The target is a bacterial translation elongation factor EFTu/EF1A C-terminal domain-containing protein.

Target sequence: MSHFHRPPDVEALVEFLPTSEGGKERSVRSGYRPNHLVAQNLLTSGHHEYLDKESVAPGESAKAQIWFLSPEQYPGCMWEGRVVRVQEGSRLVGHATITKVLNALLEKI

Starting nanobody, numbered sequentially like the target: EVQLVESGGGLVQPGGSLRLSCAASGRISRILFMGWYRQAPGKGRELVAGIGGRSGLTGYADSVKGRFTISRDNAKNTLYLQMNSLRPEDTAVYYCAFTLANPDPNAVENKEYWGQGTLVTVSS

The predicted pose of the binder on its target:
Amino acid sequence: MSHFHRPPDVEALVEFLPTSEGGKERSVRSGYRPNHLVAQNLLTSGHHEYLDKESVAPGESAKAQIWFLSPEQYPGCMWEGRVVRVQEGSRLVGHATITKVLNALLEKI
Amino acid sequence: EVQLVESGGGLVQPGGSLRLSCAASGRISRILFMGWYRQAPGKGRELVAGIGGRSGLTGYADSVKGRFTISRDNAKNTLYLQMNSLRPEDTAVYYCAFTLANPDPNAVENKEYWGQGTLVTVSS
């Protein structure tokens, strides 16, 4: 709710691992809030809004806007083409490839 | 060791078309992302188009949507960029890049490979 009062931090292509490769057991919808490994030992949650699907199953992909929890804590960590691990705890569930950096604080100089 | 070689650049008039190719060779592991980037003189490198390694889902910079099409041939490990309706502002060195999964499953950083670039000049 509160994240809808500010622009998203990034746009990304989100690709989920199939369940057979260790991915999630169930589909996700907008509002899914996984962790993102944005730097060595720095996991942060981010809220996904999917632009092109209502539901994204394991092994499927979608375009997303992402709002990170505390972007001020990790400035300069995003650039176009960066592939970020999407995790539930330590479990890899997918990858987010950054296609637009919308929050200038996150933009790598 | 992965080597990427771009081809297909050249001089073209506004409104013209070019097709860029990027041939990958060497040990190609799990591909996470493939992209075309460009860098105009005095400017930073920007992502023009990308394609997800697993799904093939594509994304485009707003400045090229509807004019450029990214595609791949998985059998040949070749990435293409079809550029139509070219404009002088598309003038740049175009680079392809592949992001491969790090063989260390705990690594944060992926393995990125870049081509040497191919020059596209759009001028009347």

All structures and binding effects here are computed predictions, not experimental measurements.

The binder's Ser55, in CDR2, hydrogen-bonds to the target's Glu15 and Ser61. What does mutating Ser55 to Tyr do?

The mutant is predicted to bind much more weakly than the starting design. Tyr55 lies against target Glu15 and Gly59 and bonds to the Phe16 backbone, but the binder's Arg54 loses its Pro18 contact and its backbone bond to Glu15. The ring probably crowds the loop.

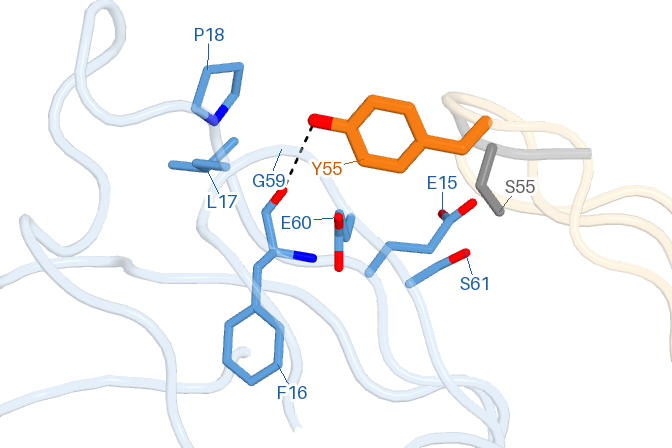
Ser55 to Tyr near target Glu15, Phe16 and Ser61, with the old side chain gray, the new one orange and target residues blue. Throughout, dashed lines are the polar contacts of just the one model drawn; the text goes by what most predictions agree on, which may be fewer bonds.

In CDR3, Asn110 hydrogen-bonds to the backbone of the target's Val83. How does Asn110 to Pro fare?

Predicted affinity rises, and this mutant becomes the running best. Pro110 rests against Val83, while the binder's Glu109 gains a salt bridge to target Arg82. Proline may stiffen the loop in a useful shape.

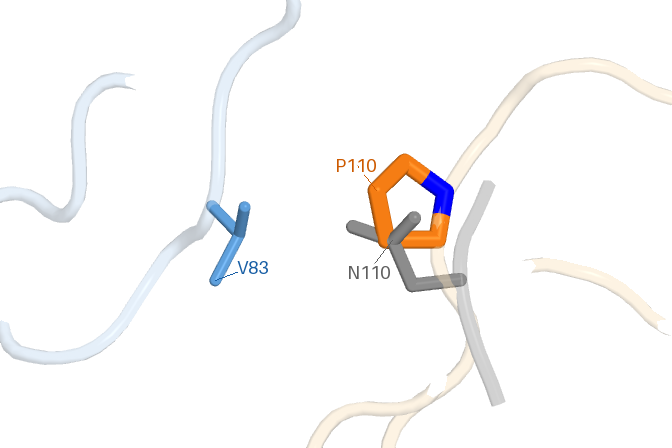
Asn110 to Pro beside target Val83.

What if the binder's Glu109, now paired with target Arg82, is shortened by mutating Glu109 to Asp?

The modelled interaction is about the same, so the running best stands. Asp109 drops the salt bridge and only grazes target Leu37, suggesting that this charge pair contributes little.

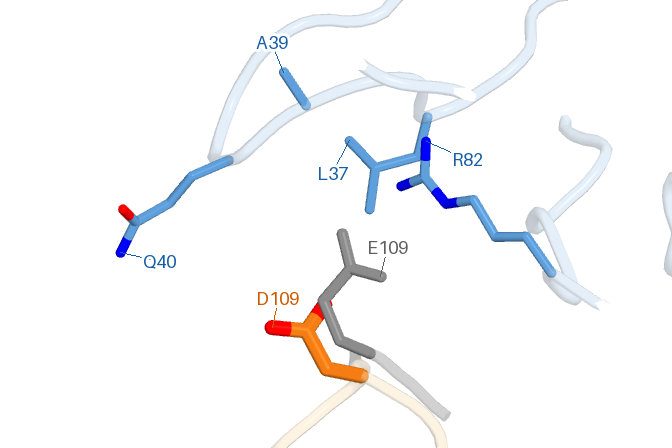
Glu109 to Asp near target Leu37 and Arg82.

Phe33, in CDR1, sits against the target's Gly81, Val83 and Thr97. What happens when Phe33 to Asn is combined with Glu109 to Asp, at the Arg82 salt bridge?

Predicted affinity falls sharply. The binder cannot be placed reliably, so new contacts are unknown. Since Asp109 alone changed little, the likely cause is replacing a broad hydrophobic ring with a small polar group.

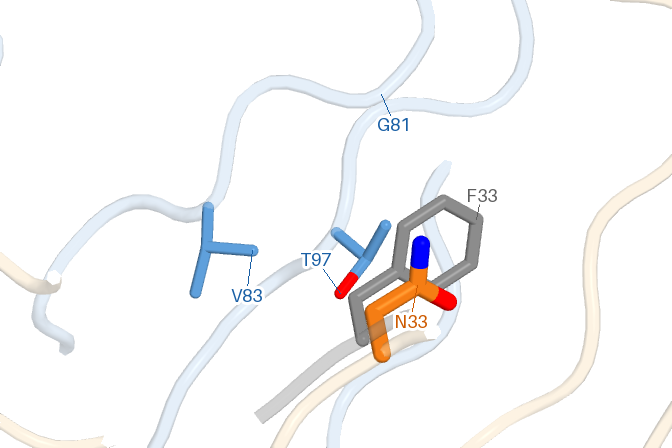
Phe33 to Asn, with target Gly81, Val83 and Thr97.

Arg54, in CDR2, forms a salt bridge with target Glu21, touches Pro18 and bonds to Glu15 through its backbone. What comes of Arg54 to Trp?

The modelled interaction gets far weaker. Trp54 keeps the backbone bond and lies along target Glu15, Leu17, Pro18 and Glu21, but cannot form a salt bridge. This acidic patch appears to prefer a positive charge to extra surface.

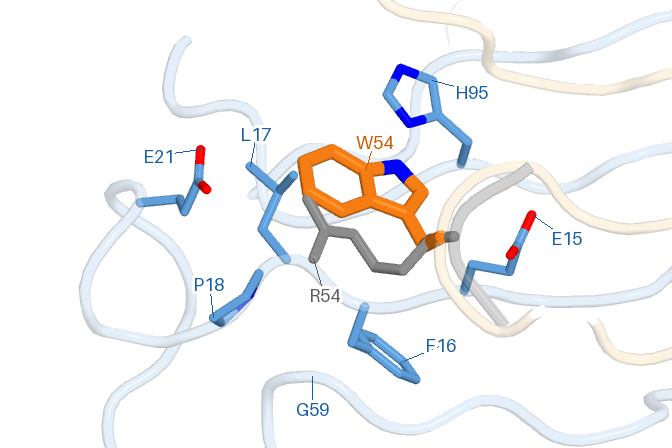
Arg54 to Trp among target Glu15, Leu17, Pro18 and Glu21.

In CDR3, Glu112 touches and hydrogen-bonds to target Trp79, while Glu109 pairs with Arg82. What is the effect of Glu109 to Asp together with Glu112 to Val?

This mutant is predicted to bind more tightly, and both mutations enter the running best. Asp109 holds the Arg82 salt bridge this time, and Val112 has no lasting target contact. The binder's Ser55 and Leu57 regain contact with target Ser61. Asp109 alone was neutral, which points to Val112 or the combination, perhaps through a better seating of the whole binder.

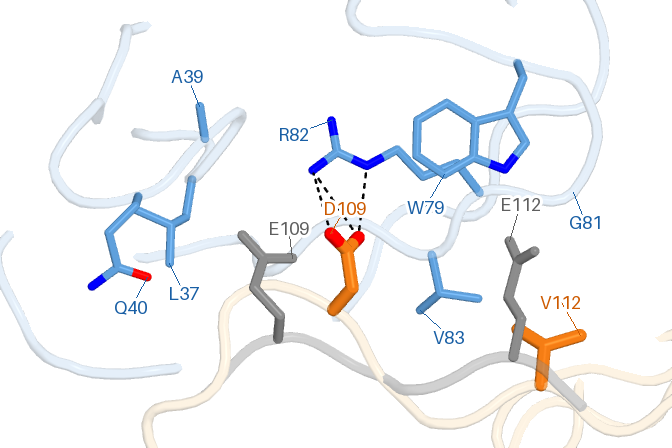
Glu109 to Asp and Glu112 to Val, with target Trp79 and Arg82.

How does Ser55 to Ile turn out, given the serine's hydrogen bonds to target Glu15 and Ser61?

A large fall in predicted affinity follows. Ile55 presses against target Gly59 and Ser61 without hydrogen bonding, and CDR3 loses contacts with Val83 and Arg85. As with tyrosine, a bigger side chain seems to push the binder out of position.

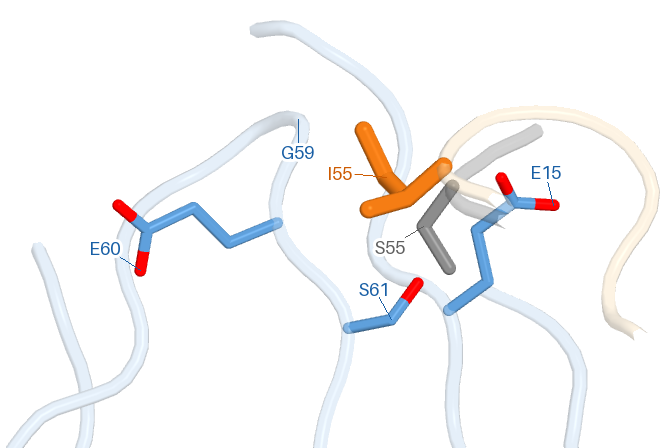
Ser55 to Ile near target Glu15, Gly59 and Ser61.

Ala107, in CDR3, only brushes the target's Arg85. What does Ala107 to Lys do?

The modelled interaction becomes much weaker. Lys107 finds no stable partner, the binder's Val108 leaves target Leu37 and Ala39, and its Pro105 loses a backbone bond to Arg85. Repulsion between lysine and Arg85 could be displacing the loop.

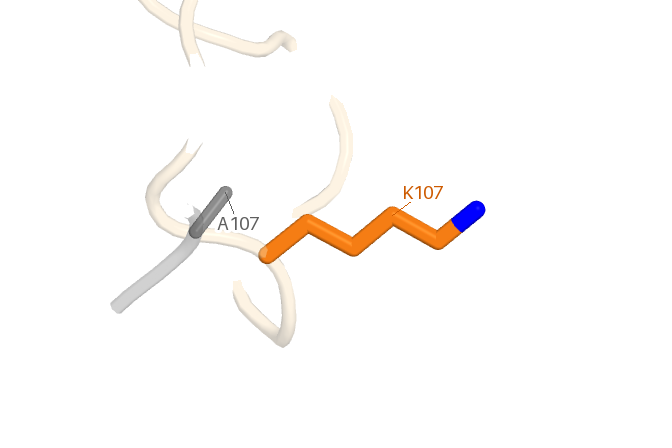
Ala107 to Lys, with no target residue close enough to draw.

Leu32, in CDR1, lies against target Val83 and His95. What follows from Leu32 to Met?

Predicted affinity holds about level, and leucine stays. Met32 touches the same residues, so either hydrophobic side chain appears to serve.

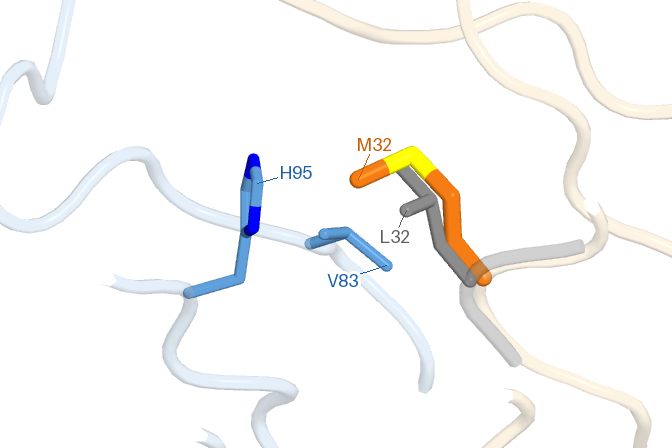
Leu32 to Met beside target Val83 and His95.

The backbone of Pro105, in CDR3, hydrogen-bonds to target Arg85. What about Pro105 to Tyr?

The mutant is predicted to bind about as well as the running best, which is retained. Tyr105 makes no consistent target contact, so the bond looks dispensable.

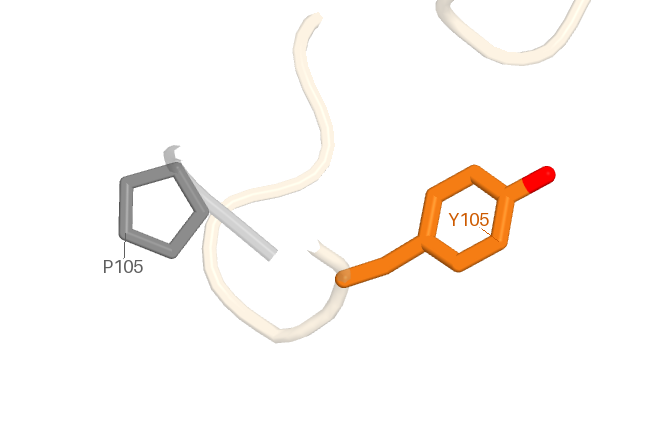
Pro105 to Tyr, with the old binder laid onto the new pose and no target residue close enough to draw.

Leu57, in CDR2, nestles among the target's Leu13, Ser61, Ala62 and Lys63. What is the result of Leu57 to Trp?

Predicted affinity falls steeply. Trp57 still touches Leu13 but turns toward target Glu15 and Thr97, and the binder's Thr58 loses its backbone bond to Lys63. The indole is probably too large for leucine's niche.

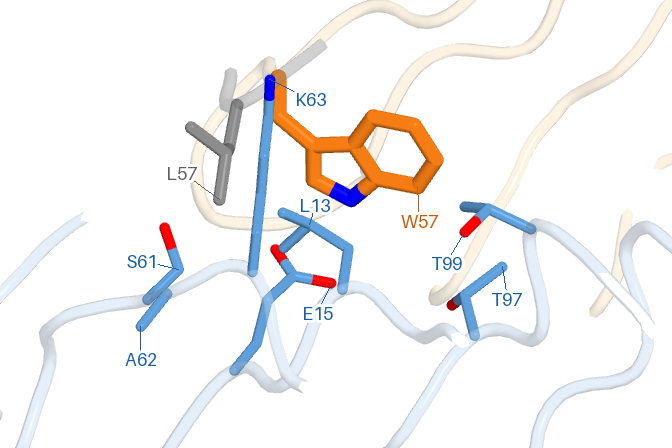
Leu57 to Trp among target Leu13, Glu15, Ser61, Lys63 and Thr97.

How does Leu57 to Val fare against that same target surface?

It is predicted to bind more weakly. Val57 reaches only Leu13, apparently being too short to meet Ser61, Ala62 and Lys63.

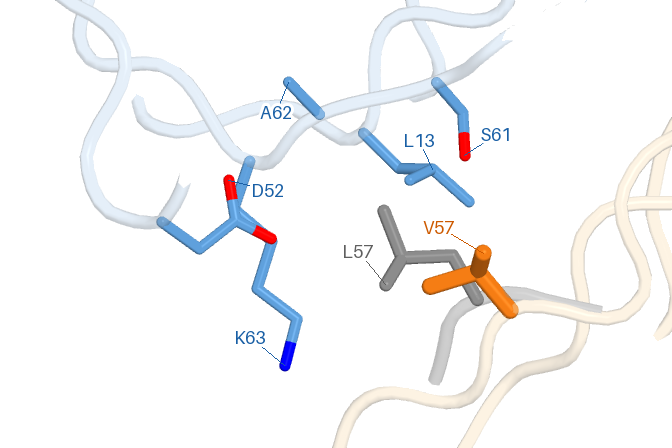
Leu57 to Val, with target Leu13, Ser61, Ala62 and Lys63.

And Leu57 to Asn, which puts a polar group of similar size beside target Leu13 and Ser61?

The modelled interaction gets far weaker. Asn57 touches Leu13 and hydrogen-bonds to Ser61, but gives up Ala62 and Lys63. The new bond seems a poor exchange for leucine's hydrophobic fit.

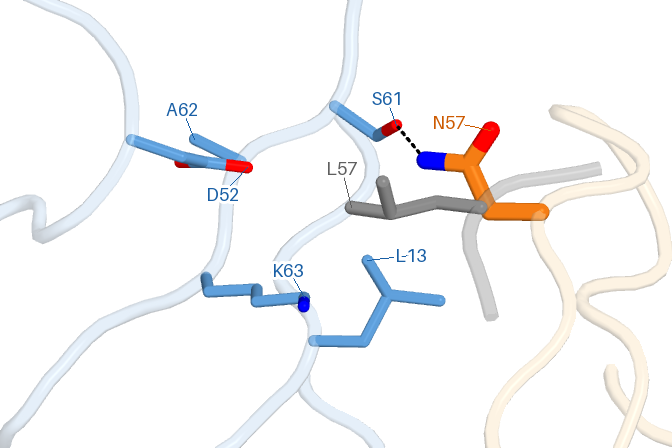
Leu57 to Asn near target Leu13, Ser61, Ala62 and Lys63.

At the binder's Ala107, which skims target Arg85, what does Ala107 to Val bring?

There is no appreciable change in predicted affinity, and alanine remains. Val107 stays clear of the target, so a little neutral bulk seems tolerated.

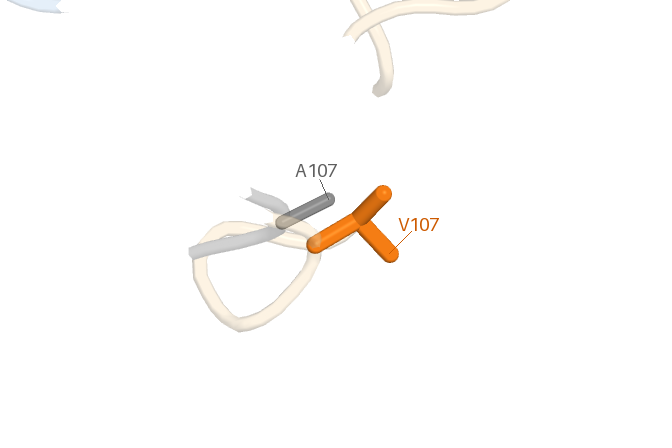
Ala107 to Val, with no target residue near enough to show.

What happens with Leu57 to Phe, where leucine meets target Leu13 and the stretch from Ser61 to Lys63?

This mutant is predicted to bind much more weakly. Phe57 keeps Leu13 and Ser61 but not Ala62 or Lys63, and the binder's Thr58 again loses its backbone bond. The site appears to need leucine's shape as well as its hydrophobicity.

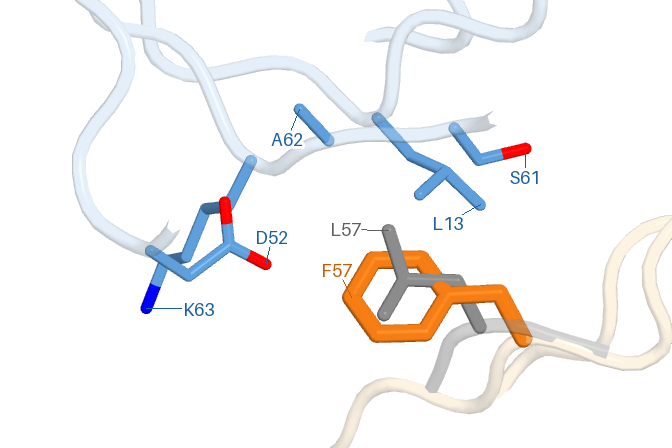
Leu57 to Phe beside target Leu13, Ser61, Ala62 and Lys63.

The binder's Gly52, in CDR2, makes only glancing contact with target Leu13 and Glu15. What does Gly52 to Leu do?

The modelled interaction gets stronger, making this the running best. Leu52 settles against both residues, although the binder's Arg54 loses its backbone bond to Glu15. Leucine probably fills space that glycine left empty over the target's strand.

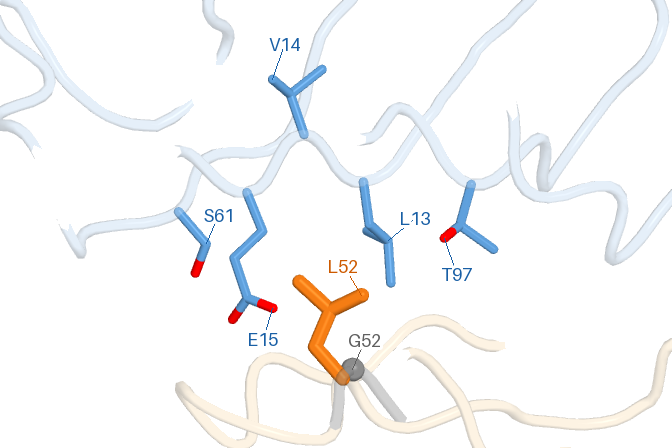
Gly52 to Leu near target Leu13 and Glu15.

The binder's Phe33 now rests on target Thr97, and its Gly59, in CDR2, lightly touches target Leu13. What comes of Phe33 to Ser together with Gly59 to Phe?

Predicted affinity falls. Phe59 covers target Leu13, Thr97 and Thr99, but Ser33 only grazes Val83, and the binder's framework Leu47 loses its Thr99 contact and its backbone bond to Glu80. Losing the ring at 33 may be costly, or the new ring may displace Leu47; neither mutation is tested alone.

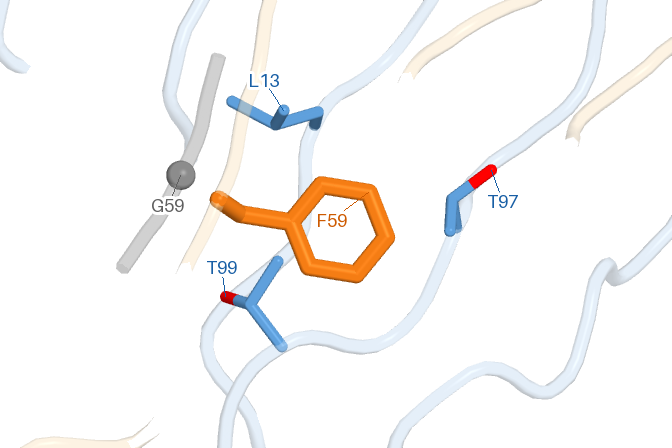
Gly59 to Phe in the binder, with target Leu13, Thr97 and Thr99.

What does Ala107 to Glu do at the binder's faint contact with target Arg85?

The modelled interaction is essentially unchanged, and the mutation is not kept. Glu107 forms no persistent contact, even with Arg85. With glutamate and valine both tolerated, lysine's penalty more likely reflects charge than size.

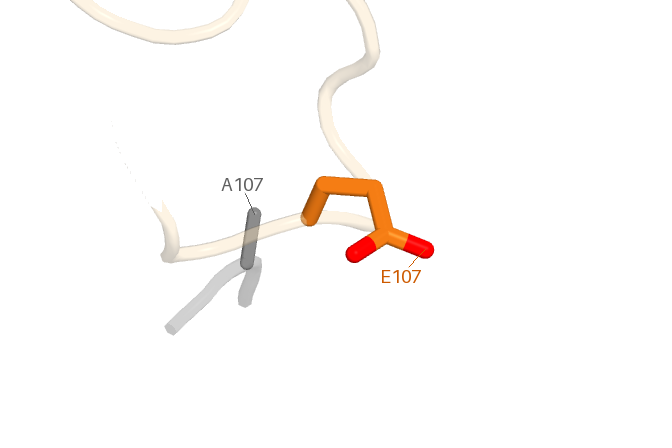
Ala107 to Glu, with no target residue within drawing range.

What if the side chain that hydrogen-bonds to target Glu15 and Ser61 is removed, by mutating Ser55 to Gly?

Predicted affinity stays about the same, so serine is retained. Gly55 has no regular target contact, but the binder's Arg30 and Arg54 gain salt bridges to Glu15, which may compensate. Small size seems to matter more here than the hydroxyl.

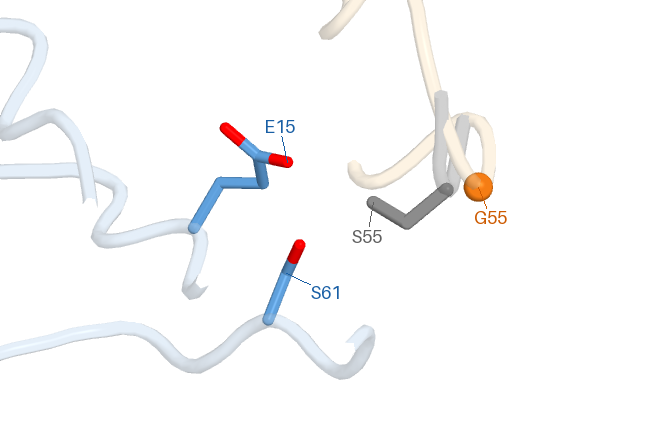
Ser55 to Gly beside target Glu15 and Ser61.

The best design overall carries Gly52 to Leu, Glu109 to Asp, Asn110 to Pro and Glu112 to Val. It is predicted to bind much more tightly than the starting nanobody, with a confidently modelled interface.

Final sequence: EVQLVESGGGLVQPGGSLRLSCAASGRISRILFMGWYRQAPGKGRELVAGILGRSGLTGYADSVKGRFTISRDNAKNTLYLQMNSLRPEDTAVYYCAFTLANPDPNAVDPKVYWGQGTLVTVSS

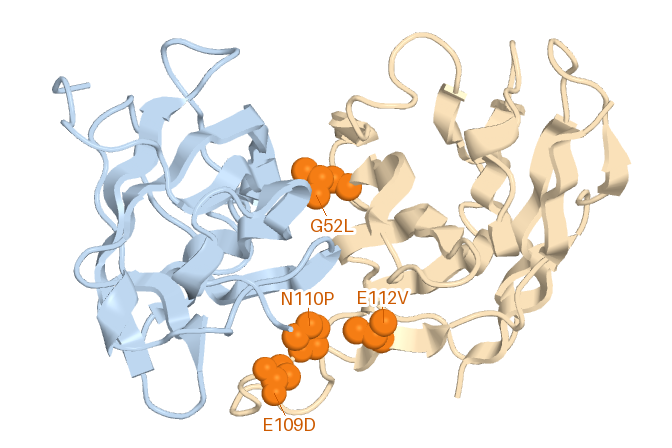
The final complex, with the target pale blue, the binder pale orange and side chains that differ from the start as orange spheres.

Against this target, the predictions favor a closely fitted CDR2. Leucines at binder positions 52 and 57 cover target Leu13, with Leu57 also reaching Ser61, Ala62 and Lys63. Position 55 does best small, and Arg54, accompanied by Arg30, supplies positive charge opposite target Glu21. In CDR1, the predictions favor leucine or methionine at 32 against target His95, and keeping Phe33 over Thr97. The framework adds Leu47 against target Glu80 and Thr99, and Asp62 paired with Lys100, though neither is varied.

In CDR3, Thr99 and Val108 touch target Val83 and Leu37. Pro110 and the combination of Asp109 with Val112 are favored too, but they are not among the final model's main contacts and may act through loop shape. Positions 105 and 107 offer no predicted gain with the residues tried.

The predictions argue against bulk at 55, an aromatic, shorter or polar residue at 57, tryptophan in place of the charge at 54, lysine at 107, and probably a small polar residue at 33.